Our starting design was an antibody Fv set against a KilA-N domain protein from Bacteroides.

Target sequence: MAELRILDFNGTQVSFVVGGRTVLVCVSELSKSLTKAQQPSRWLATKQAKELIRQISQMKRIQVESLVNVRHGGVINGTWMYAEVAVAYAKWLSPEIGKNCSEGIKEVIGVKTSK

Starting design: VH: QVQLVQSGAEVKKPGSSVKVSCKASGGSISDFQLSWVRQAPGQGLEWMGWIITSQELVNYAQKFQGRVIITADESSNTAYMELNSLKSEDTAVYYCAKRYQDSDDSDPLSVGYALDIWGQGTMVTVSS VL: DIVLTQTPLSLPVSLGDQASISCRSSQSLVDSKGNNALHWYLQKPGQSPKLLIYKASNRASGVPDRFSGSGSGTDFTLKISRVEAEDLGVYFCSQNIRISTTTFGAGTKLELK

The predicted pose of the binder on its target:
Amino acid sequence: MAELRILDFNGTQVSFVVGGRTVLVCVSELSKSLTKAQQPSRWLATKQAKELIRQISQMKRIQVESLVNVRHGGVINGTWMYAEVAVAYAKWLSPEIGKNCSEGIKEVIGVKTSK
Amino acid sequence: QVQLVQSGAEVKKPGSSVKVSCKASGGSISDFQLSWVRQAPGQGLEWMGWIITSQELVNYAQKFQGRVIITADESSNTAYMELNSLKSEDTAVYYCAKRYQDSDDSDPLSVGYALDIWGQGTMVTVSS
Amino acid sequence: DIVLTQTPLSLPVSLGDQASISCRSSQSLVDSKGNNALHWYLQKPGQSPKLLIYKASNRASGVPDRFSGSGSGTDFTLKISRVEAEDLGVYFCSQNIRISTTTFGAGTKLELK
């Protein structure tokens, strides 16, 4: 059973799906108000992104096609990425967006500080 | 026509947990979104979360995040809501309710549809 | 969070009166299809809520035509043209413009003078 979480970062809502130890991020929501050159498809086309995704695929033993998923039906439409891939894309957009994505992932997996 | 029948009233001590059941008939719980809503005595309605069994997906209200667990068992056509770490302010009637959705709307995450069928309610009393 | 403010909180009536209940939203409830994600429920004493009006103005199945809903955006009204004894209870408005934030108004108790 996966959990849908929606977090707000300065008026921008970002969707997360949390299932067991995996987190998917709807990264197209991070870039919806940004330029065409900043969309997920443009980053995915870069040599740096392709190499990073290939390395993550090898380390996690997950097929490349499963690390990035474009959805047109069912759960919220958009480009969904595994947490590590999503953070790399978010950092490519800006340091602030990268920080928000990283904080959102920690929030939805329940990383606790001393409380 | 769908009907929702809930488990009976419960009395619980602070710190314990409660699990309320909601059995559907006249339709499959896999065919619709099911919400849990509570009402403290003399007060208004408070949404707790929903489950979409066919998508294996849940969503919780932030107030209940970390304390509520919503599940379903398709074989018994029954949904469950478990509330942990109970406090006296959790004393309330707990309802399950089915979301209406037009048959030609295939998006299980469509917004703006009302809750058309409600269970009879389950009173949960939390007292020392 | 989207806040729904109902007025009045208590509405004393005589049978046969016209009744009007207001629900105001802190944000627009118009979705991308132009529908208002605002609904009205009646909860009679000792009963579960029952749907009366969905998407601001549509009567649910079996609801008498003396009930009507109107409004759009942030301001909504439920009217009962001729109150009957079976109409007594608490009326709630509800919004679900977003998938994760369903809220309810505090309720309006319709009661005999």
């Amino acid at each position: 059973m996966a959990e849908l979480r929606i977090l707000d970062f300065n008026g921008t809502q970002v969707s997360f799906v949390v299932g067991g130890r995996t987190v998917l991020v709807c990264v197209s929501e991070l870039s919806k108000s940004l330029t065409k050159a900043q969309q997920p498809s443009r980053w995915l086309a870069t040599k740096q992104a392709k190499e990073l995704i290939r390395q993550i695929s090898q380390m996690k033993r997950i097929q490349v096609e499963s690390l990035v998923n474009v959805r047109h039906g069912g759960v919220i439409n958009g480009t969904w990425m595994y947490a590590e891939v999503a953070v790399a894309y978010a950092k490519w957009l800006s340091p602030e967006i990268g920080k928000n994505c990283s904080e959102g992932i920690k929030e939805v997996i329940g990383v606790k500080t001393s409380k | 026509q769908v009907q929702l029948v809930q488990s009976g009233a419960e009395v619980k001590k602070p710190g314990s947990s409660v699990k309320v059941s909601c059995k559907a008939s006249g339709g499959s719980i896999s065919d619709f979104q099911l919400s849990w809503v509570r009402q403290a005595p003399g007060q208004g309605l408070e949404w707790m979360g929903w489950i979409i069994t066919s998508q294996e997906l849940v969503n919780y209200a932030q107030k209940f995040q970390g304390r509520v667990i919503i599940t379903a068992d398709e074989s018994s056509n029954t949904a469950y809501m478990e509330l942990n770490s109970l406090k006296s302010e959790d004393t309330a009637v707990y309802y399950c309710a089915k979301r209406y959705q037009d048959s030609d709307d295939s998006d299980p995450l469509s917004v703006g549809y009302a809750l058309d069928i409600w269970g009879q309610g389950t009173m949960v009393t939390v007292s020392s | 969070d989207i806040v729904l403010t109902q007025t009045p909180l208590s509405l004393p009536v005589s049978l046969g009166d016209q009744a009007s209940i207001s629900c105001r939203s802190s944000q627009s409830l118009v979705d991308s299809k132009g529908n208002n994600a605002l609904h009205w429920y009646l909860q009679k004493p000792g009963q579960s809520p029952k749907l009366l009006i969905y998407k601001a103005s549509n009567r649910a199945s079996g609801v008498p035509d003396r009930f009507s809903g109107s409004g759009s955006g942030t301001d909504f009204t439920l009217k009962i043209s001729r109150v009957e004894a079976e109409d007594l209870g608490v009326y709630f408005c509800s919004q679900n413009i977003r998938i994760s934030t369903t809220t309810f108004g505090a309720g309006t108790k319709l009661e005999l003078k």

Every structure and outcome here was predicted by computer, and none was tested experimentally. Binder residues carry H: or L: for the heavy or light chain, target residues have no prefix, and numbering runs sequentially along each chain.

The heavy chain's CDR-H2 lay along the target's N-terminal strand, with backbone hydrogen bonds from H:E56 to A2 and from H:V58 to A2 and L4. Between them, H:L57 rested against A2, E3 and L4. In CDR-H3, H:P108 and H:L109 met the loop from G74 to I76, while the light chain touched I6 through L:S100.

## Design 1: H:L57F

With H:L57F, predicted binding went down sharply from the starting design, our current lead. The leucine had lain against A2, E3 and L4, but with phenylalanine the binder could not be placed reliably. A rigid ring may have fitted poorly beside the paired backbones.

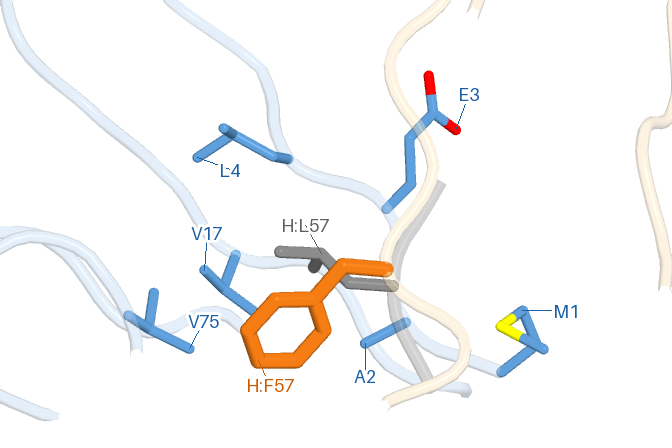
H:L57F overlaid on the earlier pose near M1 to L4, V17 and V75, with the old side chain gray, the new one orange and target residues blue. Throughout, dashed lines are the polar contacts of just the one model drawn; only those that persist from model to model count as bonds in the text.

## Design 2: H:L57S

Computationally, the binder carrying H:L57S bound far less favorably than the current lead. Again no dependable pose emerged. Excess bulk could not explain this one: small, polar serine probably gave up the nonpolar surface that leucine offered the strand.

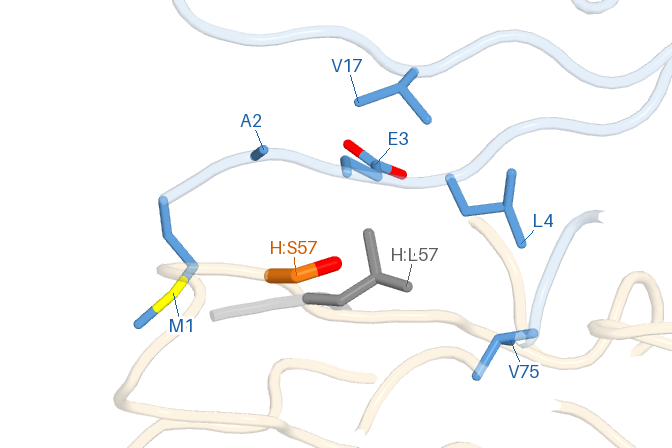
H:L57S beside target residues M1 to L4, V17 and V75.

## Design 3: H:L57W

Next came H:L57W, and the result was a far looser predicted binder than the current lead. Tryptophan also left the binding arrangement uncertain. Together, these substitutions suggested that the site needed both leucine's hydrophobicity and something close to its shape.

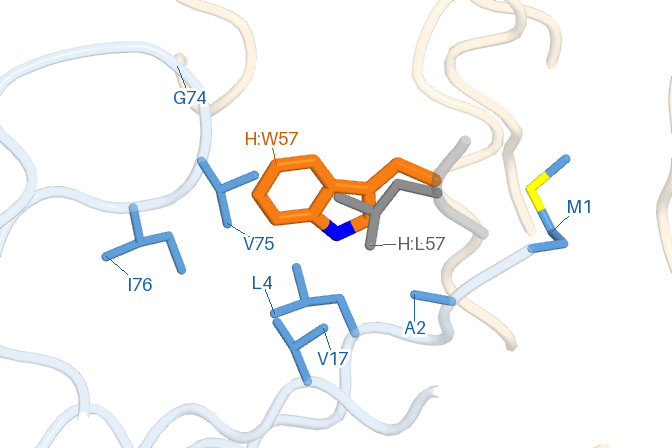
H:L57W overlaid on the earlier pose, near A2, L4, V17 and G74 to I76.

## Design 4: L:S100D

The L:S100D variant was a keeper, predicted to bind better, and became the current lead. This CDR-L3 position touched I6 both as serine and as aspartate. A carboxylate is no obvious partner for isoleucine, so the contacts left the gain unexplained.

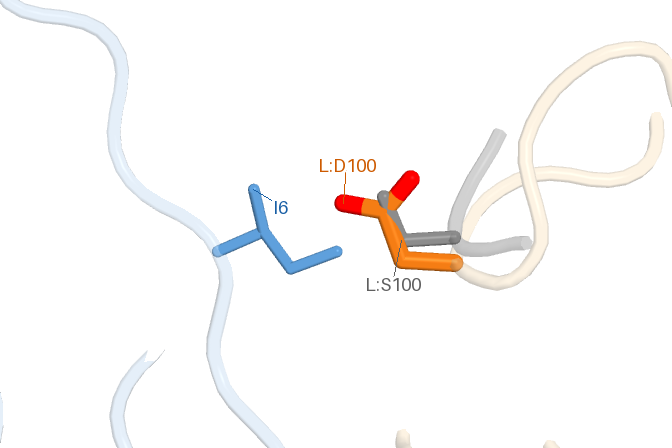
L:S100D beside the target's I6.

## Design 5: H:Q55E/H:P108Y/L:D100S

With H:Q55E/H:P108Y/L:D100S, predicted binding went down against the current lead. In CDR-H2, H:Q55 had only grazed R71, whereas glutamate formed a salt bridge with it. But H:Y108 merely brushed the loop where proline had rested, the restored serine hardly reached I6, and H:L109 lost I76. Those losses may have outweighed the new charge pair, though no single edit could be blamed.

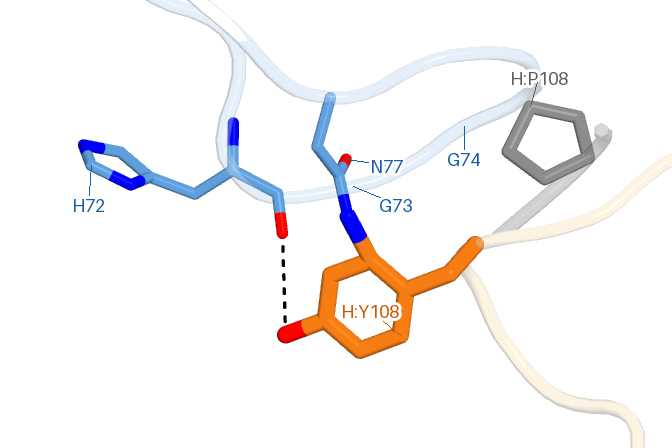
H:P108Y near H72, G73, G74 and N77, with the old binder overlaid on the new pose.

## Design 6: H:P108L/L:R98K/L:I99T

Computationally, the binder carrying H:P108L/L:R98K/L:I99T compared very unfavorably with the current lead. H:L108 gave up proline's contact with G74 and found no stable partner. In CDR-L3, L:T99 settled against I6, but L:K98 lost the hydrogen bond that arginine had made to Q13, perhaps because lysine is shorter and lacks the broad guanidinium group. The separate effects remained unresolved.

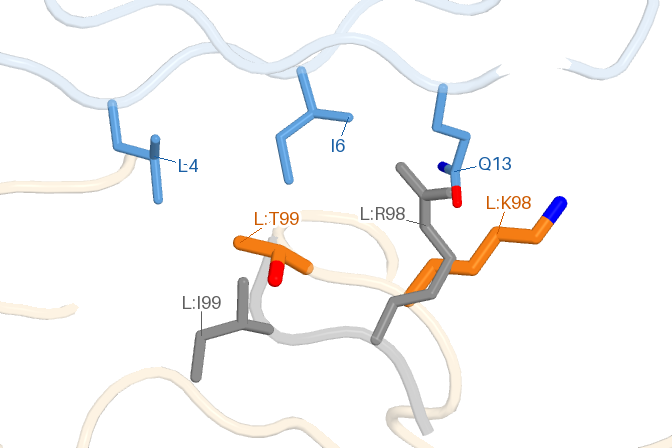
L:R98K/L:I99T with target residues L4, I6 and Q13.

## Design 7: H:Q55E/H:P108L/L:I99K

Then came H:Q55E/H:P108L/L:I99K, which gave a tighter predicted binder, and all three edits joined L:S100D in the current lead.

The pose shifted. H:E55 formed a salt bridge with R71 and lay against V75 and I76. H:L108 leaned on V75 and made a backbone hydrogen bond with it. Where L:I99 had only skimmed L4 and I6, lysine contacted I6, hydrogen-bonded through its backbone to Q13 and paired with E29. Its long hydrocarbon stem and charged tip plausibly suited this mixed surface.

Elsewhere, H:S106 gained a hydrogen bond to G74, while L:R98 lost its bond to Q13. Both heavy-chain edits had already appeared in losing designs, so their value may have depended on their company.

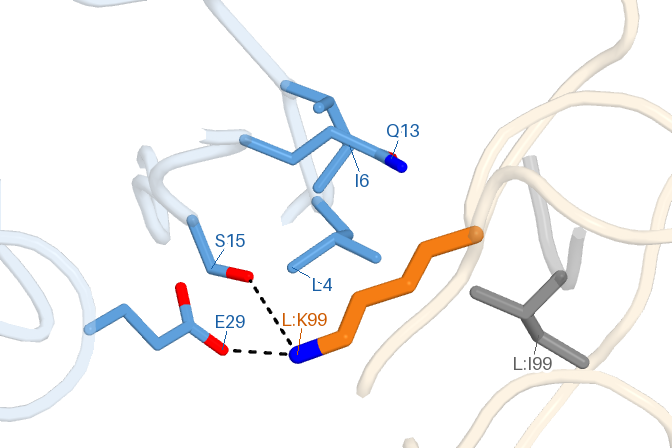
L:I99K among L4, I6, Q13, S15 and E29.

## Design 8: H:L57F/L:S32Y/L:R98N

The H:L57F/L:S32Y/L:R98N variant was one to drop, with far worse predicted binding. In the current lead, H:L57 reached V17 as well as the N-terminal strand, L:S32 in CDR-L1 grazed K32, and L:R98 lay against Q13. The variant had no trustworthy pose. H:L57F had been very damaging alone and may have sufficed here, so we learned little about the other edits.

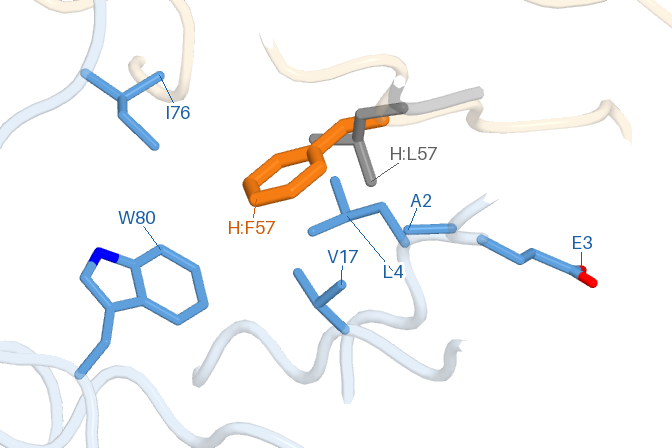
H:L57F with A2, E3, L4, V17, I76 and W80.

## Design 9: H:D107L/H:L109F/L:K99D

With H:D107L/H:L109F/L:K99D, predicted binding fell far below the current lead's. No reliable complex emerged, leaving only the old contacts to reason from. H:D107 had skimmed G74 to N77, and H:L109 had nestled against I76 and W80, where a ring might not fit. L:K99D replaced the positive partner of E29 with a negative charge, plausibly turning attraction into repulsion.

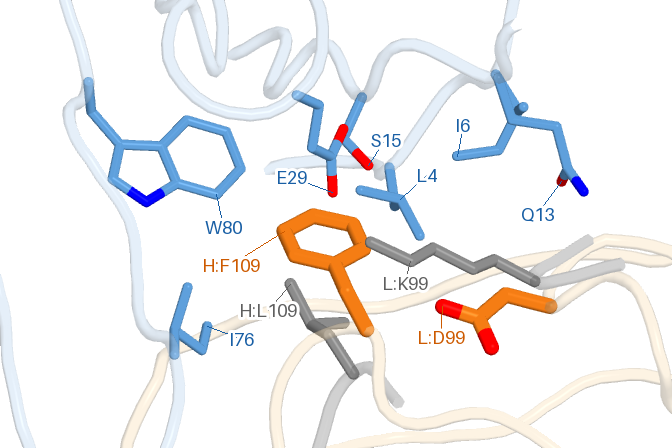
H:L109F/L:K99D overlaid on the earlier pose, near I6, Q13, E29, I76 and W80.

## Design 10: H:E56M

Computationally, the binder carrying H:E56M bound comparably to the current lead, and the edit was not kept. Both residues made the same backbone hydrogen bond with A2. That bond uses no side-chain atoms, which probably explained the tolerance.

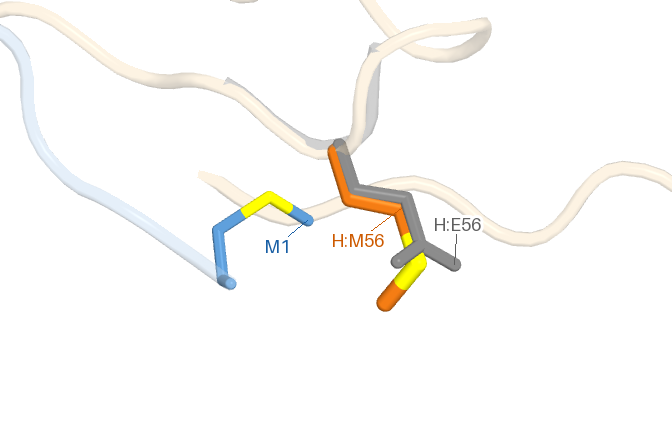
H:E56M beside the target's M1.

## Design 11: H:S54Y/L:D100E

We turn to H:S54Y/L:D100E, which produced a far looser predicted binder than the current lead. In CDR-H2, H:S54 had brushed V75, while tyrosine made no lasting contact. L:E100 still touched I6, and elsewhere H:E56 gained contact with M1 while H:S106 lost its hydrogen bond to G74. These modest changes did not readily explain so large a drop.

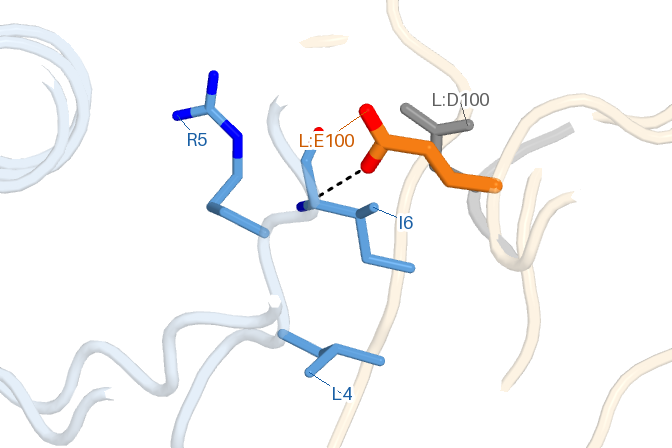
L:D100E near L4, R5 and I6.

## Design 12: H:N59L/H:S106R

The H:N59L/H:S106R variant was a keeper, with better predicted binding, and became the current lead. H:L59 in CDR-H2 touched L4 as asparagine had, perhaps offering it a better hydrophobic match. In CDR-H3, H:R106 gave up serine's hydrogen bonds to the G73 and G74 backbone and only skimmed the loop. Neither edit was tried alone, so the credit belonged to the pair.

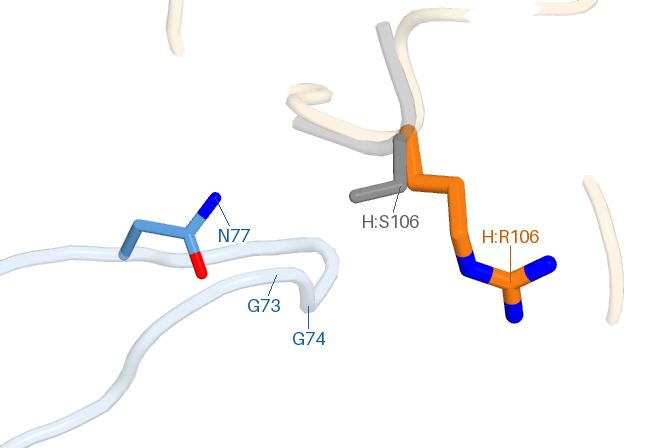
H:S106R beside G73, G74 and N77.

## Design 13: H:E55K/L:K99V

With H:E55K/L:K99V, predicted binding dropped steeply from the current lead. The salt bridges to R71 and E29 both vanished: H:K55 now shared the charge of R71, and short, neutral L:V99 hardly reached L4 and I6. H:L57 also lost E3 and V17, and H:L108 its backbone bond to V75, suggesting that the charge pairs had helped hold the wider pose.

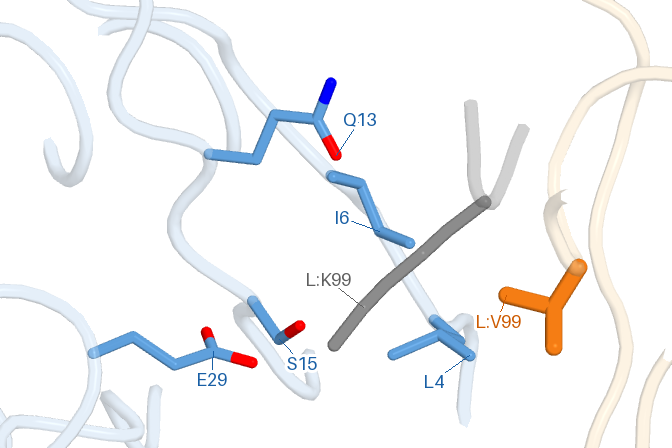
L:K99V among L4, I6, Q13, S15 and E29.

## Design 14: L:R98D

Computationally, the binder carrying L:R98D bound less favorably than the current lead. Aspartate still touched Q13, but the salt bridge that arginine by now made with D8 was gone. Placing one acid near another probably accounted for the loss.

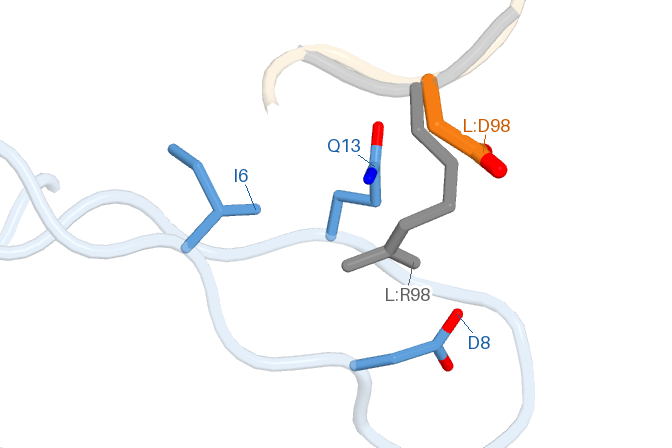
L:R98D with I6, D8 and Q13.

## What this target wants

The best was design 12, predicted to bind far better than the start and carrying H:Q55E/H:N59L/H:S106R/H:P108L/L:I99K/L:S100D.

Final design: VH: QVQLVQSGAEVKKPGSSVKVSCKASGGSISDFQLSWVRQAPGQGLEWMGWIITSEELVLYAQKFQGRVIITADESSNTAYMELNSLKSEDTAVYYCAKRYQDSDDRDLLSVGYALDIWGQGTMVTVSS VL: DIVLTQTPLSLPVSLGDQASISCRSSQSLVDSKGNNALHWYLQKPGQSPKLLIYKASNRASGVPDRFSGSGSGTDFTLKISRVEAEDLGVYFCSQNIRKDTTTFGAGTKLELK

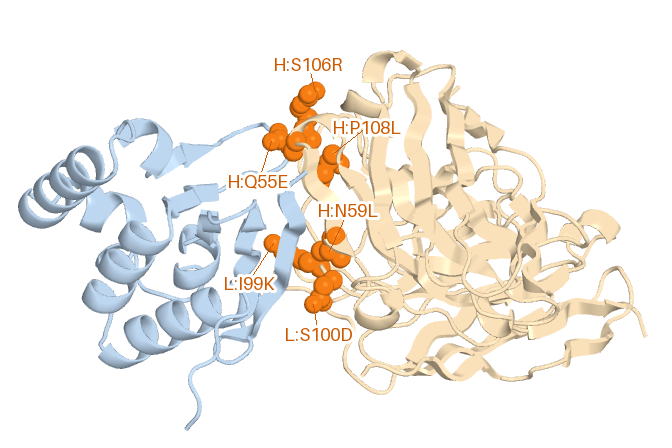
The final complex, with the target pale blue, the binder pale orange and side chains that differ from the start as orange spheres.

The predictions favored CDR-H2 pairing its backbone with the target's N-terminal strand, with leucine at H:57 and some side-chain freedom at H:56. The preferred design added aliphatic contacts from H:L59 to L4 and H:L108 to V75, and placed H:L109 against I76 and W80. Around these sat complementary charges: H:E55 for R71, L:K99 for E29 and L:R98 for D8. Aspartate was favored at L:100 for unclear reasons, and several of the other choices were tested only in combination.

The predictions argued against aromatic rings or serine at H:57, and against removing or reversing the charges that met R71, E29 and D8.